User: Which surface does this nanobody cover on its target, nuclear protein SET from the Microgenomates group?

Target: MPLSESEAKVILEKLHVPEDNWINPKIGLRDSPLGGKGMFAKEIIPEGETVIVWGGTPHSLFTEEDVRQGRIRKSSVAAIDEGIYLAGAPDEPREITDYINHSCDSNVWMQNAITLIVRRAIQPDQEVTVDYALFQSDEEWKASWECRCGSSNCRHTITGRDWRLPVVQERYKGHFSPFLNKRIEKITKT

Starting nanobody: QVQLVESGGGSVQAGGSLRLSCAASGYTLYIDAMAWFRQAPGKGDERVAVIDWDNGSTNYADSVKGRFTISQDNAKNTVYLQMNSLKPEDTALYYCASHEFMGRQGEFQNWGQGTQVTVSS

This is the structural model for those sequences.
């Protein structure tokens, strides 16, 4: 069942989702050595600085059923709560925020459901990366590509189950999307 | 675990037409582009046509512009290559490929087995 406009508005207000995506003006789109295009710093971006804020309107929110039925622009999809996704519509143009590439030891991580911040200072001309484990929770998904990020702890195979891996949980503790932080707390209770 | 299966290849006289099909199955949810490639005898791979799976936009190799058309049927997870005004130099093994988002942008990750197209003069 698709979300009603009123249901979507409540979710957007609860999570403080702005109408439009925001990208730090220190970032530009370039060809990536990892293949295709990527986001790169034009100047130093210090630890803790905001990189991206995901935005949307009531027409940008989708349920898990909507995603499974392909009613979304796939390159833009991100889970922001249990069963709730932000995405562009299929006919909407790609945005620069669609081009953030994966690293198994990323320099960006989550501050909240929609805000990505610098984990380690990003130098001029360095690629801006996020570990997809921080928000990808579709456990049936396994990437058709092999990760070549070059980190010493590269997982090579990237899946929607990576948030379950102890080494990933330790690396990014508290900096997953909030719904994943909660899942991790439940399985790791002390 | 996406599987791609091509069909529609065969032999045809120069000036003729063929329509290739590529059906995708498995976990197809995250496919965001499909393409046709070809390999002629003694040559490397050539990217013939690409279609954006979400919005239907297309791109073609110069060698086939105006003669070949890529299209999609999202309800069937299928892409087609309509090949018109065929020339002997179009003789090749034609492959379907798919791209998945959240991966390496600009490379295709899944490949079919190929279907032979032979164009005689």
């Amino acid at each position: 069942m698709p979300l009603s406009e009123s249901e979507a508005k409540v979710i957007l207000e609860k999570l403080h989702v702005p109408e439009d995506n925001w990208i730090n003006p220190k970032i530009g789109l370039r060809d990536s050595p990892l293949g295709g295009k990527g986001m790169f710093a034009k100047e130093i971006i210090p630890e803790g600085e905001t990189v991206i804020v995901w935005g949307g309107t009531p027409h940008s929110l989708f349920t898990e059923e909507d995603v499974r039925q392909g009613r979304i622009r796939k390159s833009s999809v991100a889970a922001i709560d249990e069963g709730i996704y932000l995405a562009g519509a299929p006919d909407e143009p790609r945005e620069i925020t669609d081009y953030i590439n994966h690293s198994c030891d990323s320099n960006v991580w989550m501050q909240n459901a929609i805000t990505l911040i610098v984990r380690r200072a990003i130098q001029p001309d360095q690629e801006v990366t996020v570990d997809y484990a921080l928000f990808q929770s579709d456990e049936e998904w396994k990437a058709s590509w092999e990760c070549r990020c070059g980190s010493s702890n590269c997982r090579h195979t990237i899946t929607g189950r990576d948030w379950r891996l102890p080494v990933v949980q330790e690396r990014y503790k508290g900096h997953f999307s909030p719904f994943l932080n909660k899942r991790i707390e439940k399985i790791t209770k002390t | 675990q996406v599987q791609l299966v091509e069909s529609g290849g065969g032999s045809v006289q120069a000036g003729g037409s063929l329509r290739l099909s590529c059906a995708a199955s498995g976990y197809t949810l995250y496919i965001d582009a499909m393409a046709w490639f070809r390999q002629a005898p003694g040559k490397g791979d050539e990217r013939v046509a690409v279609i954006d799976w979400d919005n239907g936009s297309t791109n073609y190799a110069d060698s086939v512009k105006g003669r070949f058309t890529i299209s999609q049927d999202n309800a069937k997870n299928t892409v087609y290559l309509q090949m018109n005004s065929l020339k002997p130099e179009d003789t090749a093994l034609y492959y379907c490929a798919s791209h998945e988002f959240m991966g390496r942008q600009g490379e295709f990750q899944n490949w079919g087995q190929g279907t032979q197209v032979t164009v005689s003069s």

Reply: It covers a target loop bearing D138, W141, S144 and W145, and a basic patch around K74 and R94. Numbering runs sequentially along each chain, without an antibody scheme. All structures and binding outcomes here are computed, not measured.

User: The first trial is Y30T+I31L, in CDR1. Binder Y30 hydrogen-bonds to target D138 and rests against W141, while I31 grazes target K74. Is predicted binding stronger or weaker?

Reply: Much weaker, with no reliable pose. Threonine probably cannot match tyrosine's reach, though either mutation could be responsible.

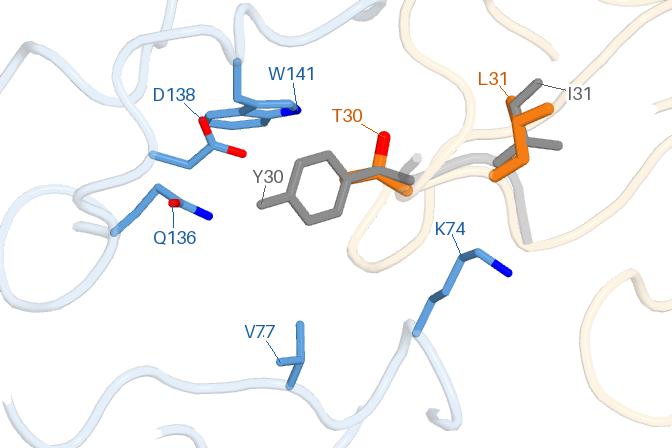
Y30T+I31L overlaid on the parent pose, with old side chains gray, new ones orange, and target residues including K74, D138 and W141 blue. These views use one predicted model apiece and draw its polar contacts as dashes; a bond that most other predictions lack is treated as absent in the text.

User: In CDR2, D54 forms a salt bridge with target K74; in CDR3, R104 touches target L34. Is D54F+R104E a predicted improvement?

Reply: No, a large step backward, and its placement is uncertain. Removing an acid from the basic patch may hurt, but so may the charge reversal at 104.

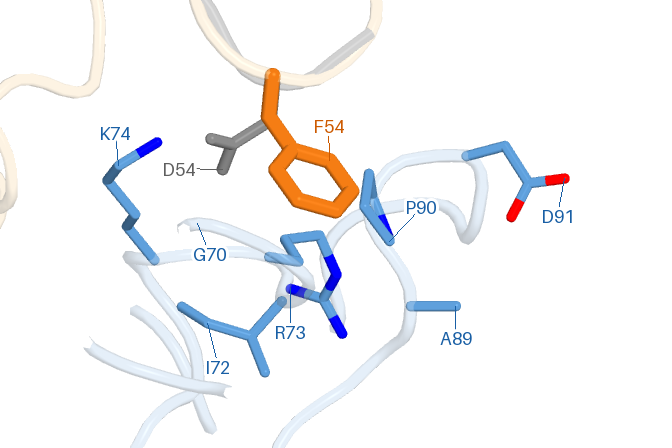
D54F overlaid on the parent pose, near target R73, K74 and P90.

User: Does Y30L alone, replacing the ring against target D138 and W141, make a better or worse binder?

Reply: A far worse one, by prediction, with no settled pose. Leucine is hydrophobic too, so the site seems to need tyrosine's ring, hydroxyl or both.

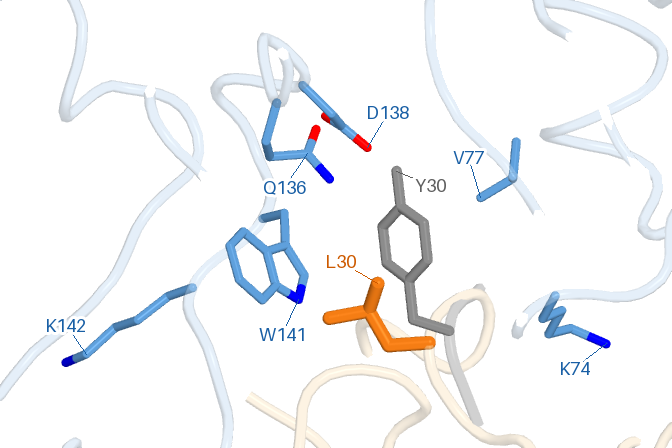
Y30L overlaid on the parent pose, beside target D138 and W141.

User: Y27, in CDR1, hydrogen-bonds to target D138 and lies against E140 and W141. Is binding stronger or weaker with Y27N?

Reply: Predicted binding is much weaker, and no dependable pose emerges. Asparagine can hydrogen-bond, but is probably too short to replace those contacts.

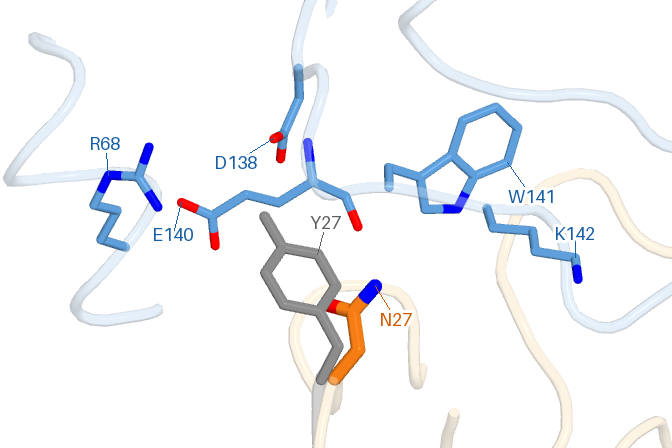
Y27N overlaid on the parent pose, near target D138, E140 and W141.

User: Does Y27D, replacing that same tyrosine, improve on the starting design?

Reply: No, it is predicted to be far worse and cannot be placed reliably. Besides losing the ring, it may be repelled by target D138 and E140.

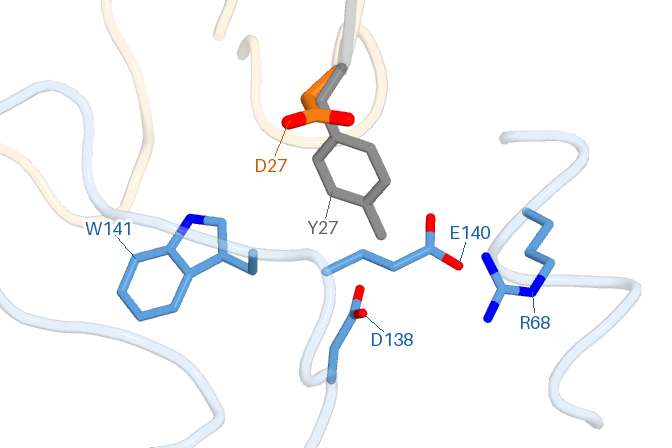
Y27D overlaid on the parent pose, near target D138, E140 and W141.

User: Q109, in CDR3, rests on target S144 and W145. Does Q109L make a better or worse binder?

Reply: A worse one in the prediction, so the starting design remains the parent sequence. Without a trustworthy pose, poor fit of the branched leucine is only a guess.

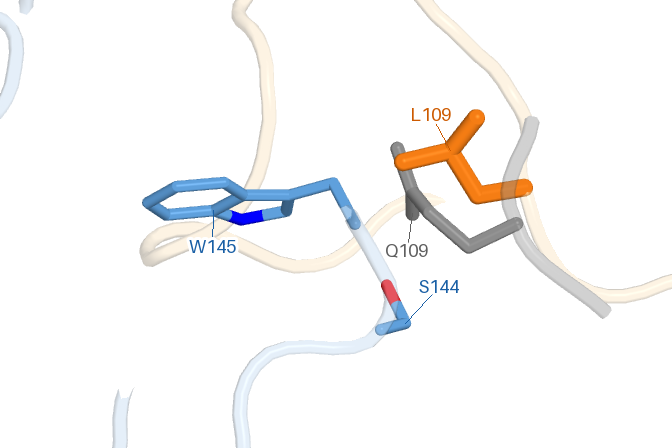
Q109L beside target S144 and W145.

User: Binder I31 only brushes target K74, and Q105 brushes target G36 and K37. Stronger or weaker with I31Q+Q105H?

Reply: Stronger, as modelled, and this becomes the parent sequence. Q31 stays peripheral, while H105 hydrogen-bonds to the target L34 backbone and meets W145. Binder E100 also gains a hydrogen bond to W145. These CDR3 contacts may explain the gain, but neither mutation is tested alone.

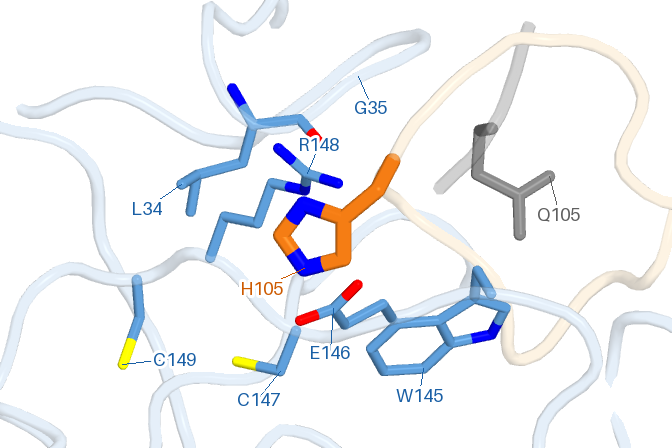
Q105H near target L34 and W145, with the old binder overlaid on the new pose.

User: L29, in CDR1, touches target V67. Is L29F an improvement over the parent sequence?

Reply: Yes, a predicted improvement, and it is carried forward. F29 keeps V67 and adds packing and a hydrogen bond from its own backbone to target K74. The broader ring plausibly suits lysine's hydrocarbon stem. Elsewhere, binder Y30 gains a hydrogen bond to target Q136, and R104 gains polar contacts.

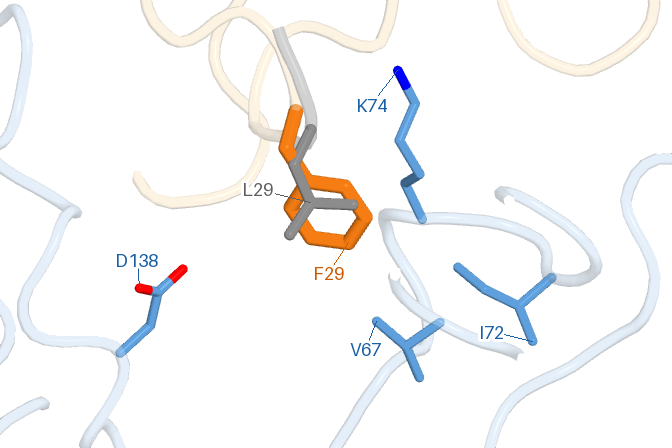
L29F beside target V67, I72 and K74.

User: Binder R104 now hydrogen-bonds to target S32 and pairs with E127, while H105 now contacts target K37, R94, D98 and Y99. Does R104P+H105Q make a better or worse binder?

Reply: A better one, by prediction, and both mutations stay. P104 nestles against target G35 and W145. The restored Q105 keeps the K37, R94 and Y99 contacts. Proline may stiffen CDR3 enough to offset the lost salt bridge, though its effect is not isolated.

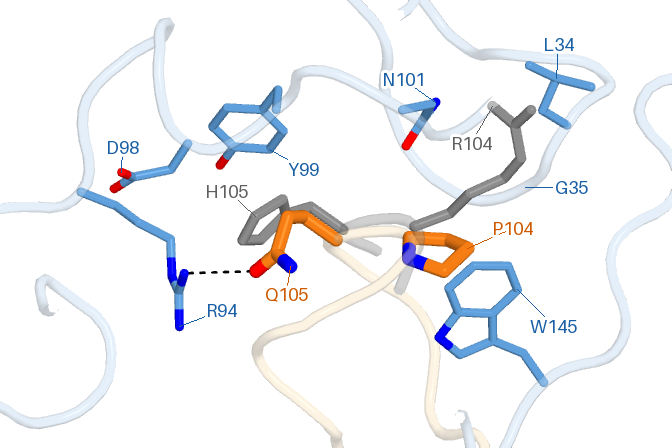
R104P+H105Q among target G35, R94, Y99 and W145.

User: In CDR3, F101 lies against target K74 and S75, and N110 hydrogen-bonds to target S144. Stronger or weaker with F101P+N110G?

Reply: Much weaker, as computed, with no reliable pose. Proline could distort the loop here, while glycine removes a hydrogen-bonding side chain and adds flexibility.

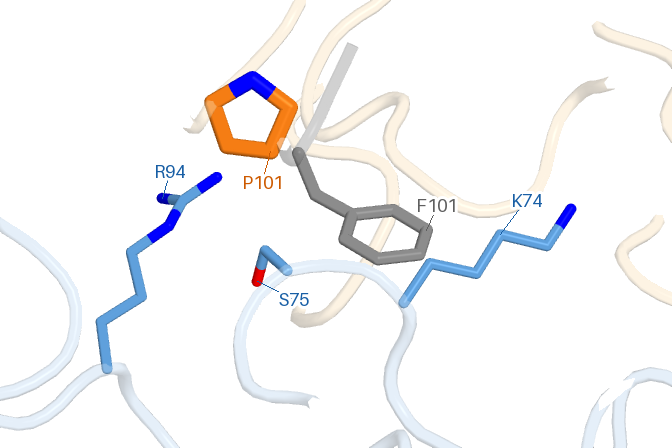
F101P near target K74, S75 and R94.

User: Binder Y27 still contacts target D138, E140 and W141. Is Y27W an improvement?

Reply: No, a large predicted setback. W27 makes no consistent target contact, and binder E100 and E107 lose hydrogen bonds to target W145 and G36, respectively. Together with Y27N and Y27D, this suggests that tyrosine's particular size and hydroxyl matter.

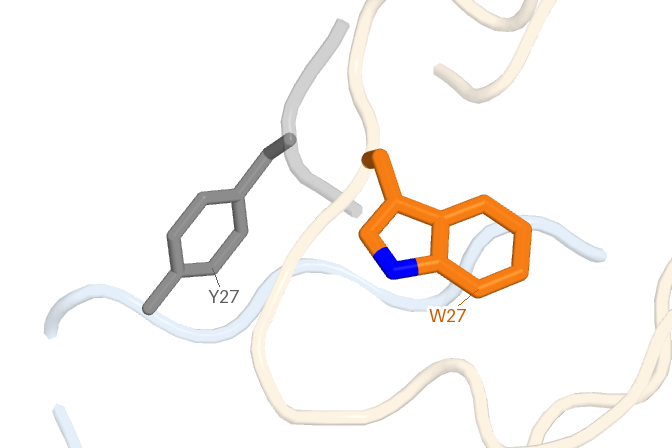
Y27W with the old binder overlaid on the new pose, and no target residue close enough to draw.

User: In CDR3, E100 hydrogen-bonds to target W141, S144 and W145, and G103 skims target Y132 and W145. Is the binder better or worse with E100Y+G103L?

Reply: It is predicted to be far worse, with its pose unresolved. Tyrosine probably cannot reproduce the carboxylate's hydrogen bonds, and leucine may crowd the loop.

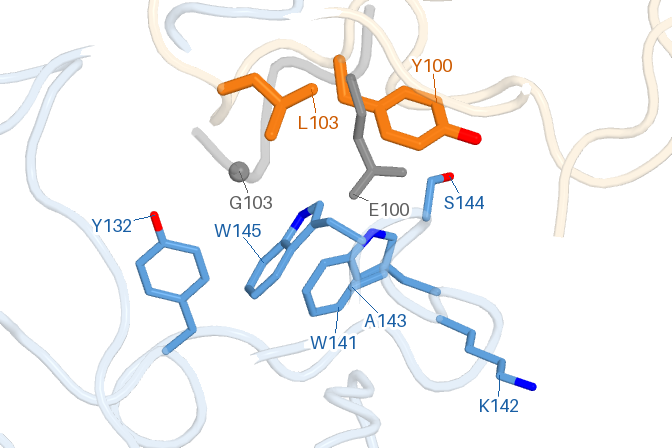
E100Y+G103L overlaid on the parent pose, near target Y132, W141, S144 and W145.

User: Binder Y30 hydrogen-bonds to target D138, and P104 touches target G35 and W145. Stronger or weaker with Y30F+P104I?

Reply: Much weaker in the prediction, without a dependable pose. Losing the hydroxyl would fit the other results at position 30, but losing proline's rigidity could also matter.

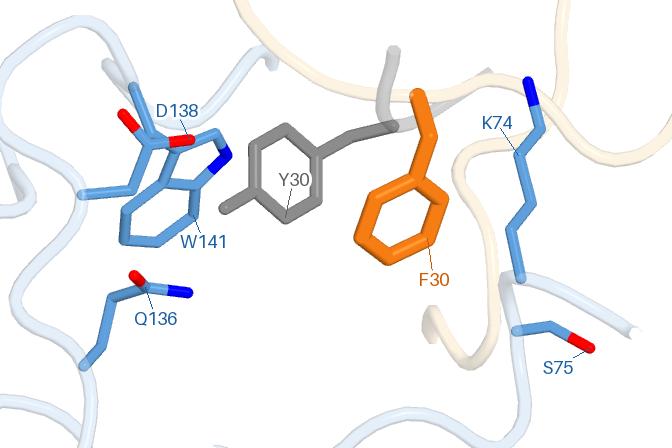
Y30F overlaid on the parent pose, near target Q136, D138 and W141.

User: Binder E100 bonds to the target's tryptophan-bearing loop, and M102 sits against target Y132, F135 and W141. Does E100W+M102F improve on the parent sequence?

Reply: No, predicted binding falls sharply, and no clear pose emerges. Rigid rings may fit poorly where a carboxylate and a flexible methionine sit, though the two effects cannot be separated.

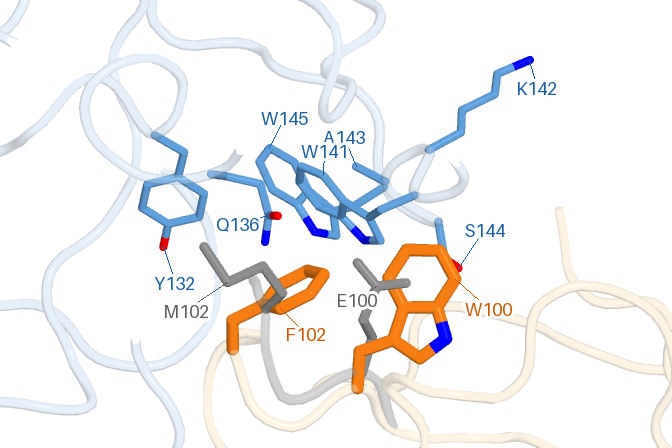
E100W+M102F overlaid on the parent pose, near target Y132, W141 and W145.

User: F101H+N110H replaces the ring against target K74 and S75 and the amide bonded to target S144. Better binder or worse?

Reply: Far worse, as modelled, and its placement is uncertain. Like F101P+N110G, it removes N110, so a disrupted S144 bond is a possible shared cause.

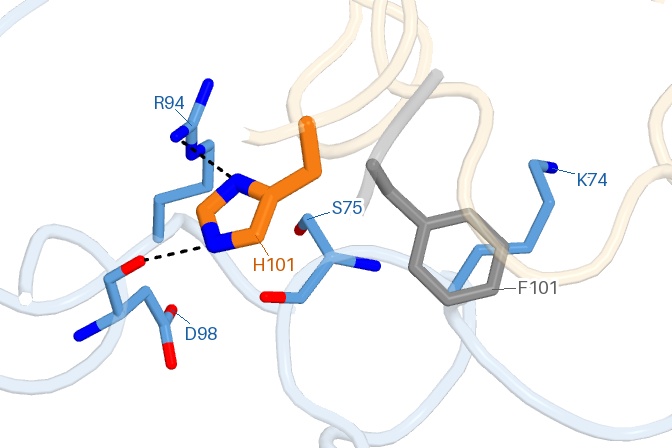
F101H near target K74, S75, R94 and D98.

User: Binder F101 touches target K74 and S75, and Q109 touches target S144 and W145. Stronger or weaker with F101A+Q109A?

Reply: Stronger, by prediction, and both mutations are kept. The alanines retain those contacts. Binder D32 now touches target K74, D54 regains a hydrogen bond to that lysine's backbone, and F29 returns to target V67. Smaller side chains may let the loops settle more closely.

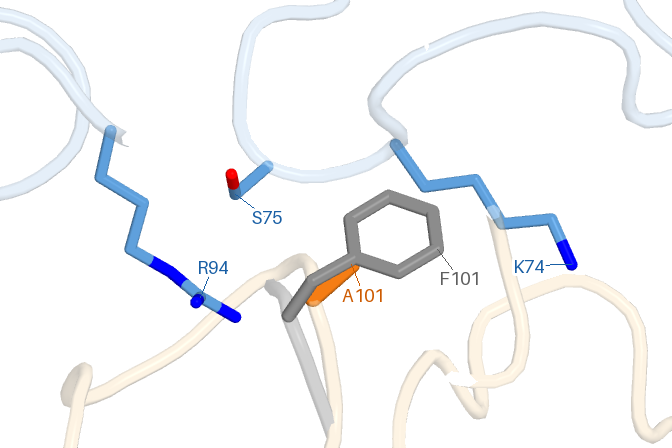
F101A beside target K74, S75 and R94.

User: Which design is best overall?

Reply: The one carrying L29F+I31Q+F101A+R104P+Q109A, with position 105 back to glutamine. It is predicted to bind far better than the start, with a confidently modelled interface.

Final nanobody: QVQLVESGGGSVQAGGSLRLSCAASGYTFYQDAMAWFRQAPGKGDERVAVIDWDNGSTNYADSVKGRFTISQDNAKNTVYLQMNSLKPEDTALYYCASHEAMGPQGEFANWGQGTQVTVSS

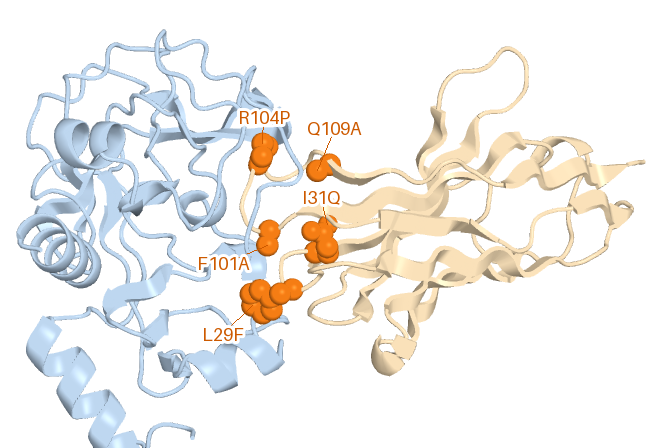
The final complex, with the target pale blue, the binder pale orange and side chains that differ from the start as orange spheres.

User: What does this target want from a binder?

Reply: The predictions favor tyrosines at binder positions 27 and 30, hydrogen-bonding to target D138 and lying against W141. Around target K74, they favor phenylalanine at 29 and designs that keep the acidic D54.

In CDR3, the favored design uses E100 and N110 to hydrogen-bond to the target loop around S144, and flexible M102 against its neighboring aromatics. It has glycine at 103, proline at 104 and alanines at 101 and 109. Support for these choices, and for D54, comes from paired mutations, so it is less certain residue by residue.

The predictions argue against replacing either tyrosine, placing leucine at 109, or using combinations that trade the acids at 54 and 100 for aromatic rings or remove N110.